Biochemist: The target is thioredoxin reductase (NADPH), possibly just one domain of it: MKTEKLVVYGAPWCGDCVRAKHILNKNSVPHTWIDISEDEEAVAKVKDINEGRQIIPTLIFPDGSVLVEPSNSELLKKLDALSMI

The starting design is an 84-residue minibinder: SRMALFRASIKRIAEILRKHYPSPEYEEEHREAARKFAEFLVLRSADEAIEGAEFEIKTAKRDRARGMAQDLLAHAREVKVILQ

The predicted pose of the binder on its target:
């Protein structure tokens, strides 16, 4: 099966990234955390997704869809829609 | 020593995170983030830590995230001076 975990691009200095990570942890959603401050390839990936802009948090869901800088409500709605919560 | 500065920086960064995101629900994430930022700042590259905070200030969607980044930047600059 080619189902990937939710991937979260973030950084420790990013408050909205910490907040999004908390929502995932609180709801026991498995995810891969990629810290862009340590990874030039991850920066390039984030920029590719965001039309050249380094915007975090950027979340890539198992179905390939993307959320960028979501509110808690937007993130929860997306997780519910994908039956991840 | 550098290790003493590292431990003090973790504590200060955690205080900054709690200031801007005060719910006790965030405590585990705060501890993880504080340790990672302090590692980067004190043990790897103060210049890159400063650049990250400056970037967040310019790009954050939400005022709370920007305010946190401003406090982190101030701390990172203080640490850089101490390390020089």
């Amino acid at each position: 099966m080619k189902t990937e975990k939710l991937v979260v691009y973030g950084a420790p200095w990013c408050g909205d990234c910490v907040r999004a990570k908390h929502i995932l942890n609180k709801n026991s959603v498995p995810h891969t955390w990629i810290d862009i401050s340590e990874d030039e390839e991850a920066v390039a990936k984030v920029k590719d997704i965001n039309e050249g802009r380094q915007i975090i948090p950027t979340l890539i869901f198992p179905d390939g869809s993307v959320l960028v800088e979501p509110s808690n409500s937007e993130l929860l709605k997306k997780l519910d829609a994908l039956s991840m919560i | 020593s550098r290790m003493a500065l590292f431990r003090a920086s973790i504590k200060r960064i955690a205080e900054i995170l709690r200031k801007h995101y005060p719910s006790p629900e965030y405590e585990e994430e705060h501890r993880e983030a504080a340790r990672k930022f302090a590692e980067f700042l004190v043990l790897r590259s103060a210049d890159e830590a400063i650049e990250g905070a400056e970037f967040e200030i310019k790009t954050a969607k939400r005022d709370r995230a920007r305010g946190m980044a401003q406090d982190l930047l101030a701390h990172a600059r203080e640490v850089k001076v101490i390390l020089q």

Where do they meet?

Structural biologist: The site includes the target's P12, W13 and C14 loop, the helix running from G15 to K26, and residues such as S37, E38, Q54 and E69. The binder covers it with helices 2, 3 and 4 and nearby loops. All the structures and outcomes here are computed predictions about the interface, not measurements.

Biochemist: Binder K36, in helix 2, rests against target P12 and forms a salt bridge with E38. What is the expected affinity change for K36I?

Structural biologist: A large decrease. No reliable bound arrangement emerges. Isoleucine cannot pair with target E38, so the lost charge is a plausible cause.

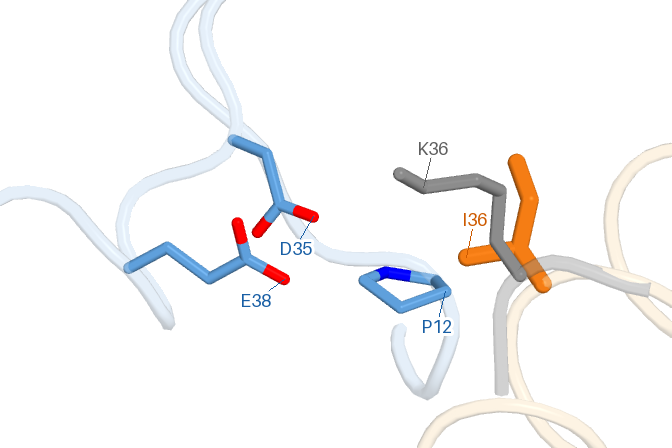
K36I near target P12, D35 and E38, with the old side chain gray, the new one orange and target residues blue. In every panel, a dashed line is a polar contact in that particular model; the description keeps to bonds found in a majority of the models.

Biochemist: Binder F40, also in helix 2, touches target S37. Describe the change in predicted affinity resulting from F40L.

Structural biologist: Predicted affinity rises sharply. L40 lies against target W13, binder R44 gains hydrogen bonds to target S37, and binder M68 reaches target C14. The smaller hydrophobic side chain probably lets the helix settle more snugly. F40L enters the parent sequence.

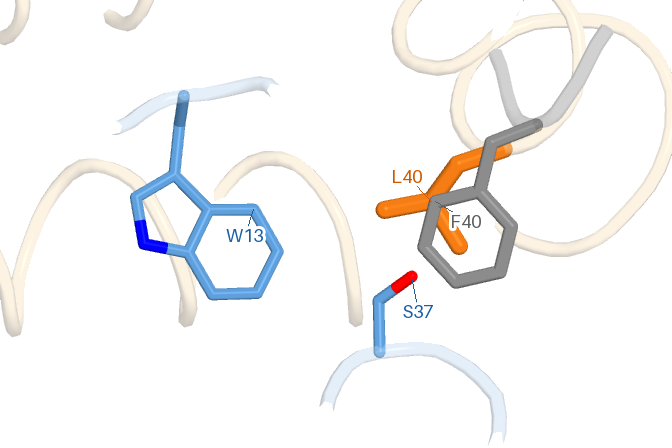
F40L with target W13 and S37.

Biochemist: In helix 2, binder E25 contacts target H22 and K26, and binder E32 pairs with target K21. The binder's loop residue R62 pairs with target D16 and hydrogen-bonds to the E69 backbone, near the like-charged R19. Good or bad for predicted binding: E25D/E32D/R62H?

Structural biologist: Very bad. Each position loses its salt bridge, although D25 keeps a backbone hydrogen bond to target H22 and H62 hydrogen-bonds to target D16. Shorter acids and a mostly neutral histidine probably serve these charged partners poorly, but their effects cannot be separated.

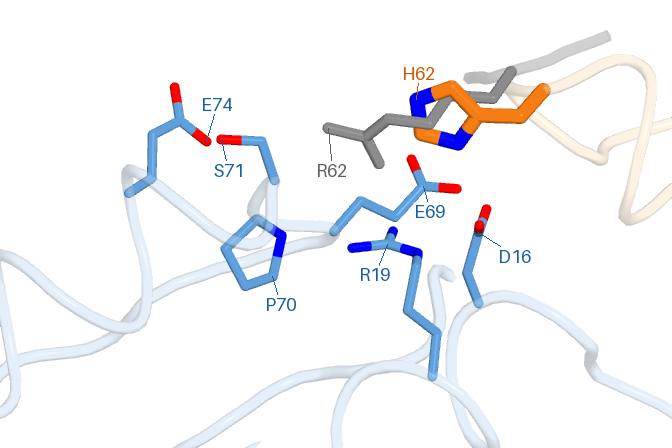
R62H with target D16, R19 and E69.

Biochemist: Binder G52, in helix 3, hydrogen-bonds to target W13 through its backbone. How does G52V look for binding?

Structural biologist: Poor; predicted binding deteriorates greatly, and the binder has no convincing placement. There may be no room for a side chain so close to the tryptophan.

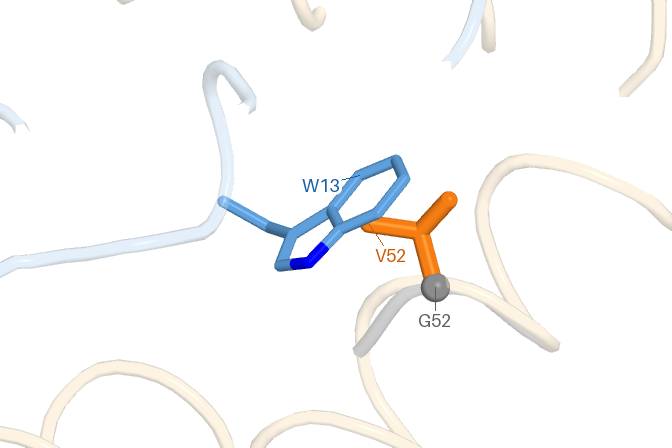
G52V laid onto the parent's pose, with target W13.

Biochemist: Binder L72 meets target W13 from helix 4. What is the expected affinity change for L72Y?

Structural biologist: A large decrease. Y72 still touches W13, while binder Y26 loses target R19 and binder Y21 gains a hydrogen bond to the target's D16 backbone. These contacts do not readily explain the drop, though a larger, more polar ring may fit badly.

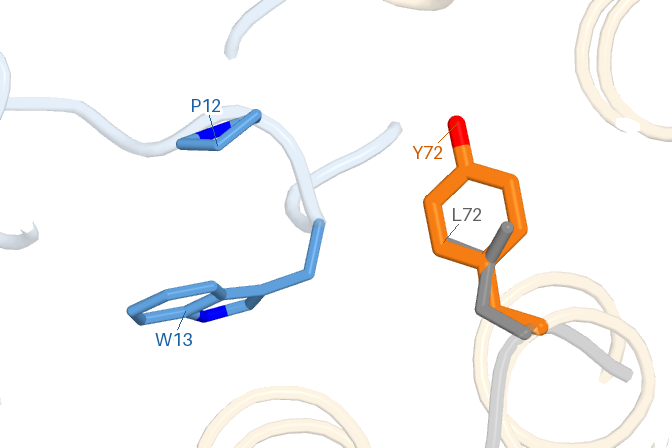
L72Y with target P12 and W13.

Biochemist: Binder L40 touches target W13, binder R62 pairs with target D16, and K58 in binder helix 3 has no lasting partner. Describe the predicted effect of L40F/K58R/R62K.

Structural biologist: Predicted affinity falls steeply, with no dependable model of the complex. Restoring phenylalanine undoes a favorable mutation and may be reason enough, so the other changes cannot be judged.

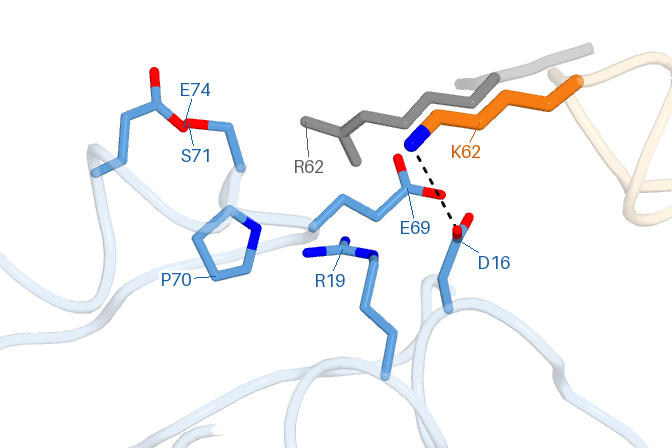
R62K with target D16, R19 and E69.

Biochemist: The binder's loop residue Y21 lies against target G15 and R19 and hydrogen-bonds to D16. Good or bad for predicted binding: Y21R?

Structural biologist: Bad, by a wide margin, and the binding mode becomes uncertain. Arginine removes the aromatic surface and would bring positive charge near target R19, either of which could hurt.

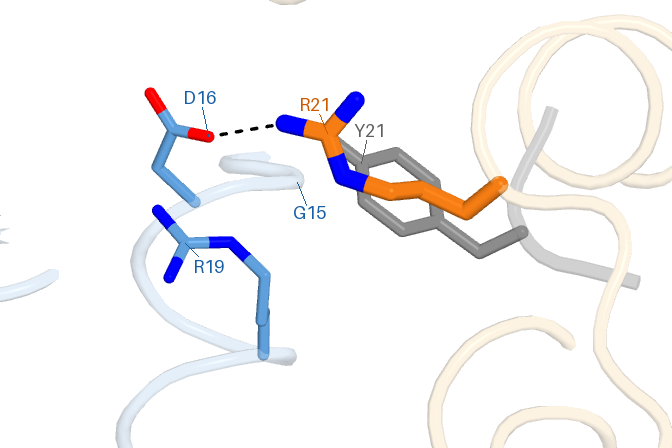
Y21R with target G15, D16 and R19.

Biochemist: Back to binder K36, which contacts target P12 and E38. What affinity change is expected for K36V?

Structural biologist: A large decrease. V36 keeps P12 but loses the salt bridge. Binder L40 shifts from target W13 to E38, and binder E48 comes close to that same acid. Together with the isoleucine result, this suggests that hydrophobic contact cannot replace lysine's charge and reach.

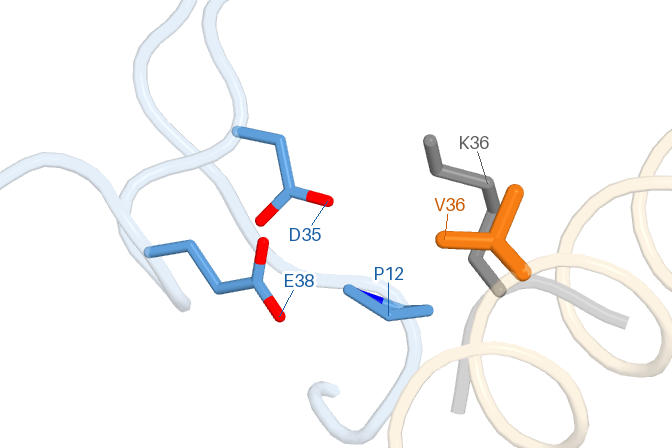
K36V with target P12, D35 and E38.

Biochemist: Binder E32 pairs with target K21, the binder's loop residue K61 makes a backbone hydrogen bond to target E69, and A65 in binder helix 4 grazes target D16. How does predicted affinity change with E32W/K61R/A65K?

Structural biologist: It falls a long way. W32 lies against target K21 and W33, R61 forms a salt bridge with target E69, and K65 pairs with target D16 and E69. However, the salt bridges from binder positions 32 and 36 disappear, as does the hydrogen bond from binder G52 to target W13. Those losses may outweigh the gains.

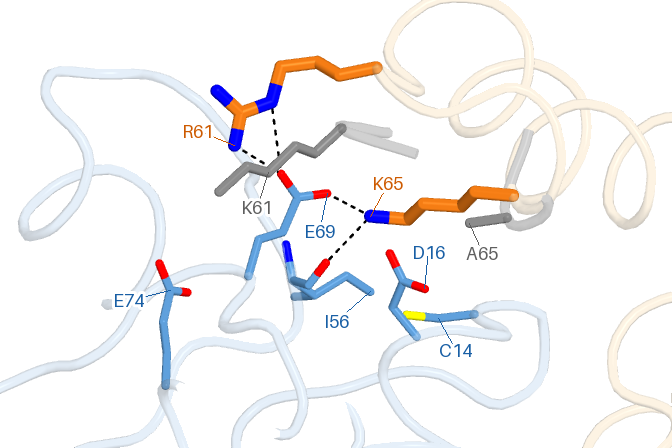
A65K and K61R with target D16, I56 and E69.

Biochemist: Binder L40 and G52 both contact target W13, and M68 in binder helix 4 covers target C14 and G15. Good or bad for predicted binding: L40Y/G52E/M68L?

Structural biologist: Very bad. The complex is too uncertain to read contacts from. Crowding around W13 would fit the earlier results at binder positions 40 and 52, but no single mutation can be blamed.

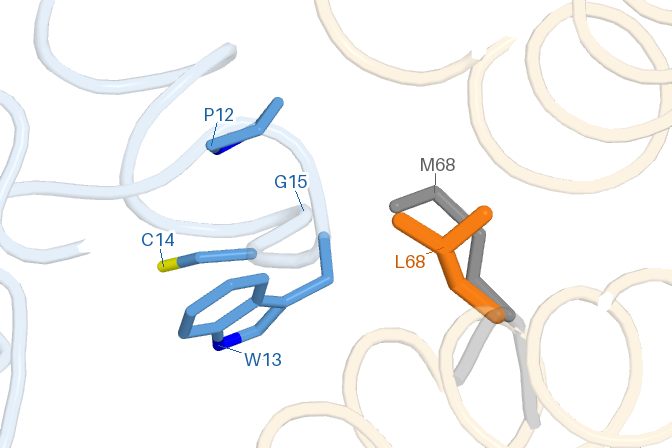
M68L laid onto the parent's pose, with target P12, W13, C14 and G15.

Biochemist: Binder L17, in helix 1, makes no consistent contact with the target. How does L17M look for binding?

Structural biologist: Promising: predicted binding improves. M17 just brushes target P12. Binder Y21 gains a hydrogen bond to the target's D16 backbone, binder E29 trades target K21 for V18, and binder M68 loses target C14. With so little direct contact, the benefit may come from subtle repacking. L17M joins the parent sequence.

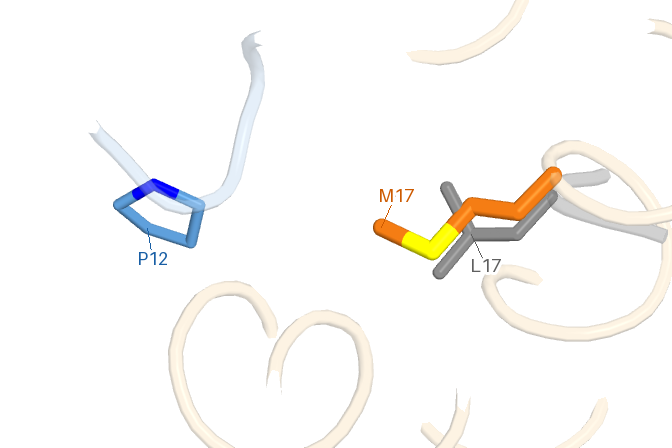
L17M with target P12.

Biochemist: Binder Y21 contacts target G15, D16 and R19, H30 in binder helix 2 skims target V18, and F55 in binder helix 3 touches target Q54. What is the expected affinity change for Y21F/H30I/F55I?

Structural biologist: An increase. F21 gives up the hydrogen bonds to D16 but stays against G15 and R19, suggesting that the ring matters more than the hydroxyl. I30 and I55 keep much the same contacts as before, so the source of the gain is unclear. All three mutations pass into the parent sequence.

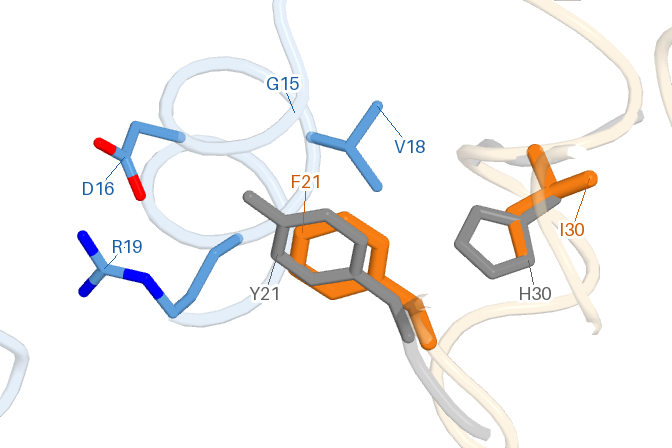
Y21F and H30I with target G15, D16, V18 and R19.

Biochemist: Binder A53, in helix 3, only just reaches target W13. Describe the change in predicted affinity from A53L.

Structural biologist: Predicted affinity holds about steady. L53 makes fuller contact with W13, but binder G52 loses its hydrogen bond to that residue, so the effects may cancel. The parent sequence keeps alanine.

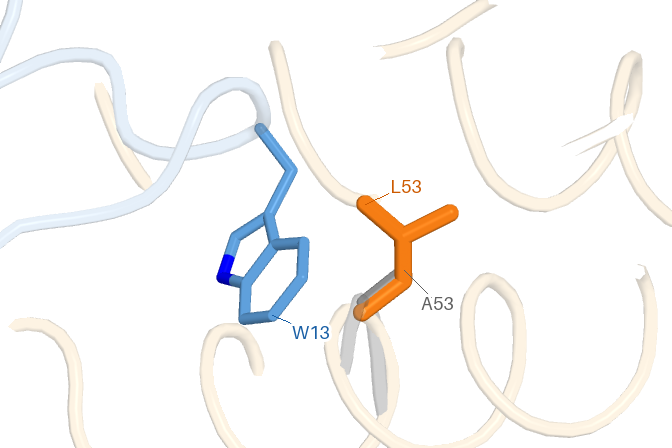
A53L with target W13.

Biochemist: Binder M17 brushes target P12, binder F21 covers target G15 and R19, and binder G52 hydrogen-bonds to target W13. Good or bad for predicted binding: M17L/F21L/G52S?

Structural biologist: Very bad. L17 grazes target W13, L21 touches target V18 and R19 but leaves G15, and S52 both touches and hydrogen-bonds to W13. Binder F37 also loses target P12. Reverting the methionine, removing the ring and filling the space at glycine could each contribute.

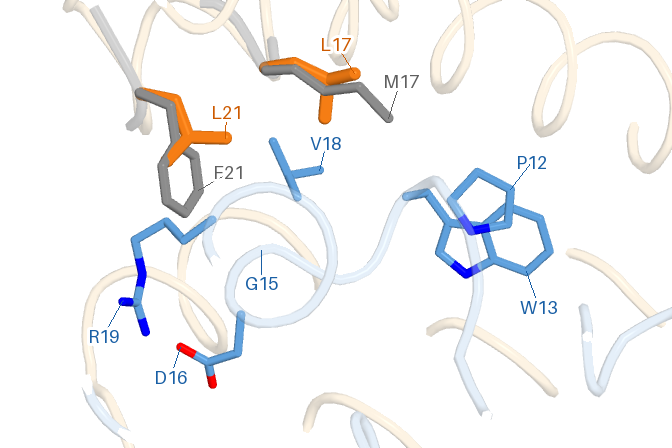
F21L and M17L with target P12, W13, G15, V18 and R19.

Biochemist: Binder Y26, in helix 2, lies against target R19 and H22, while binder K36 and R62 pair with target E38 and D16, respectively. How does Y26W/K36E/R62S look for binding?

Structural biologist: Poor; modelled binding deteriorates severely. W26 adds contact with target V18 and S62 hydrogen-bonds to D16, but the salt bridges are gone and E36 sits near the target's acidic D35. Binder L40 and G52 also lose their interactions with target W13. The charge changes are likely culprits, though the tryptophan's own effect is unknown.

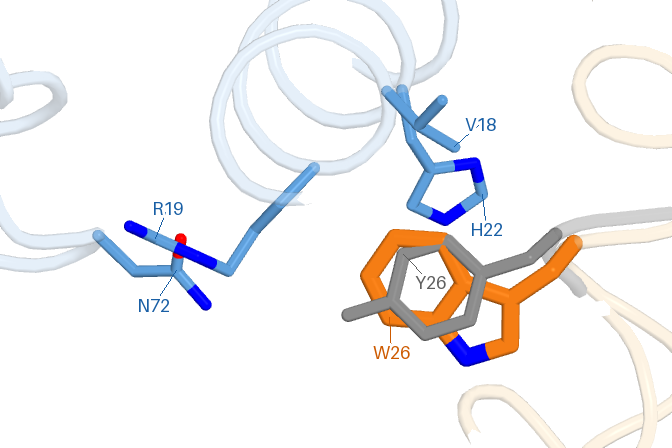
Y26W with target V18, R19, H22 and N72.

Biochemist: Binder A33, in helix 2, lightly touches target P12 and V18. What is the expected affinity change for A33D?

Structural biologist: None to speak of. D33 sits against P12 and forms a salt bridge with target K21. That lysine already has binder E32 as a partner in the parent, so another acid may add little. The mutation is not carried forward.

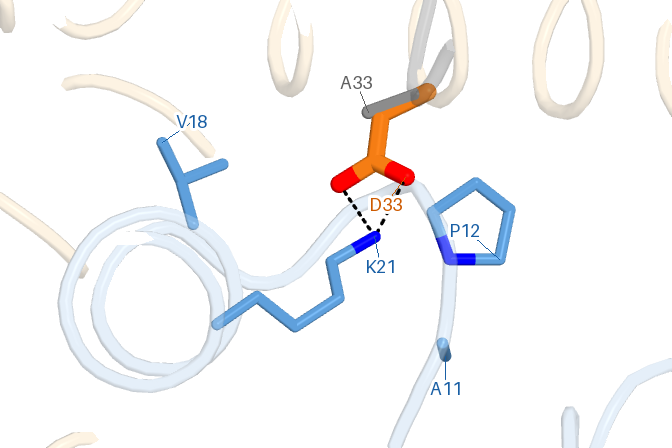
A33D with target A11, P12, V18 and K21.

Biochemist: Which design ranks highest overall?

Structural biologist: The one carrying L17M/Y21F/H30I/F40L/F55I. It is predicted to bind far better than the starting design, with a confidently modelled interface: SRMALFRASIKRIAEIMRKHFPSPEYEEEIREAARKFAELLVLRSADEAIEGAEIEIKTAKRDRARGMAQDLLAHAREVKVILQ

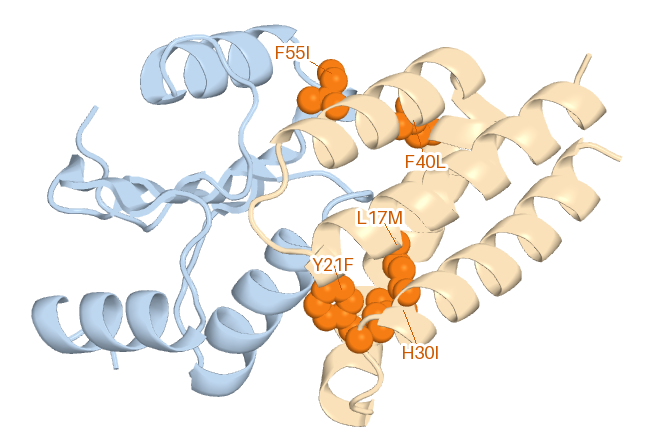
The whole final complex, with the target pale blue, the binder pale orange and side chains that differ from the start as orange spheres.

Biochemist: So what does this target want from a binder?

Structural biologist: The predictions favor a close, uncrowded fit around target W13: leucine at binder positions 40 and 72 and glycine at 52, with binder F37 and E56 alongside. They favor an aromatic ring at binder position 21, against target G15 and R19, and methionine over leucine at 17. Binder F21, I30 and I55 are supported only as a group.

Around that center, they favor long charged side chains, most clearly binder K36 facing target E38. Binder E32 facing target K21 and binder R62 facing target D16 also seem worth keeping, though that evidence comes from combined mutations. Binder E25, Y26 and E29 complete the interface around target H22.

They argue against aromatic residues at binder position 40, tyrosine at 72, a side chain at 52, arginine at 21 and loss of the positive charge at 36. Extra contacts, as at 33 or 53, do not by themselves raise predicted affinity.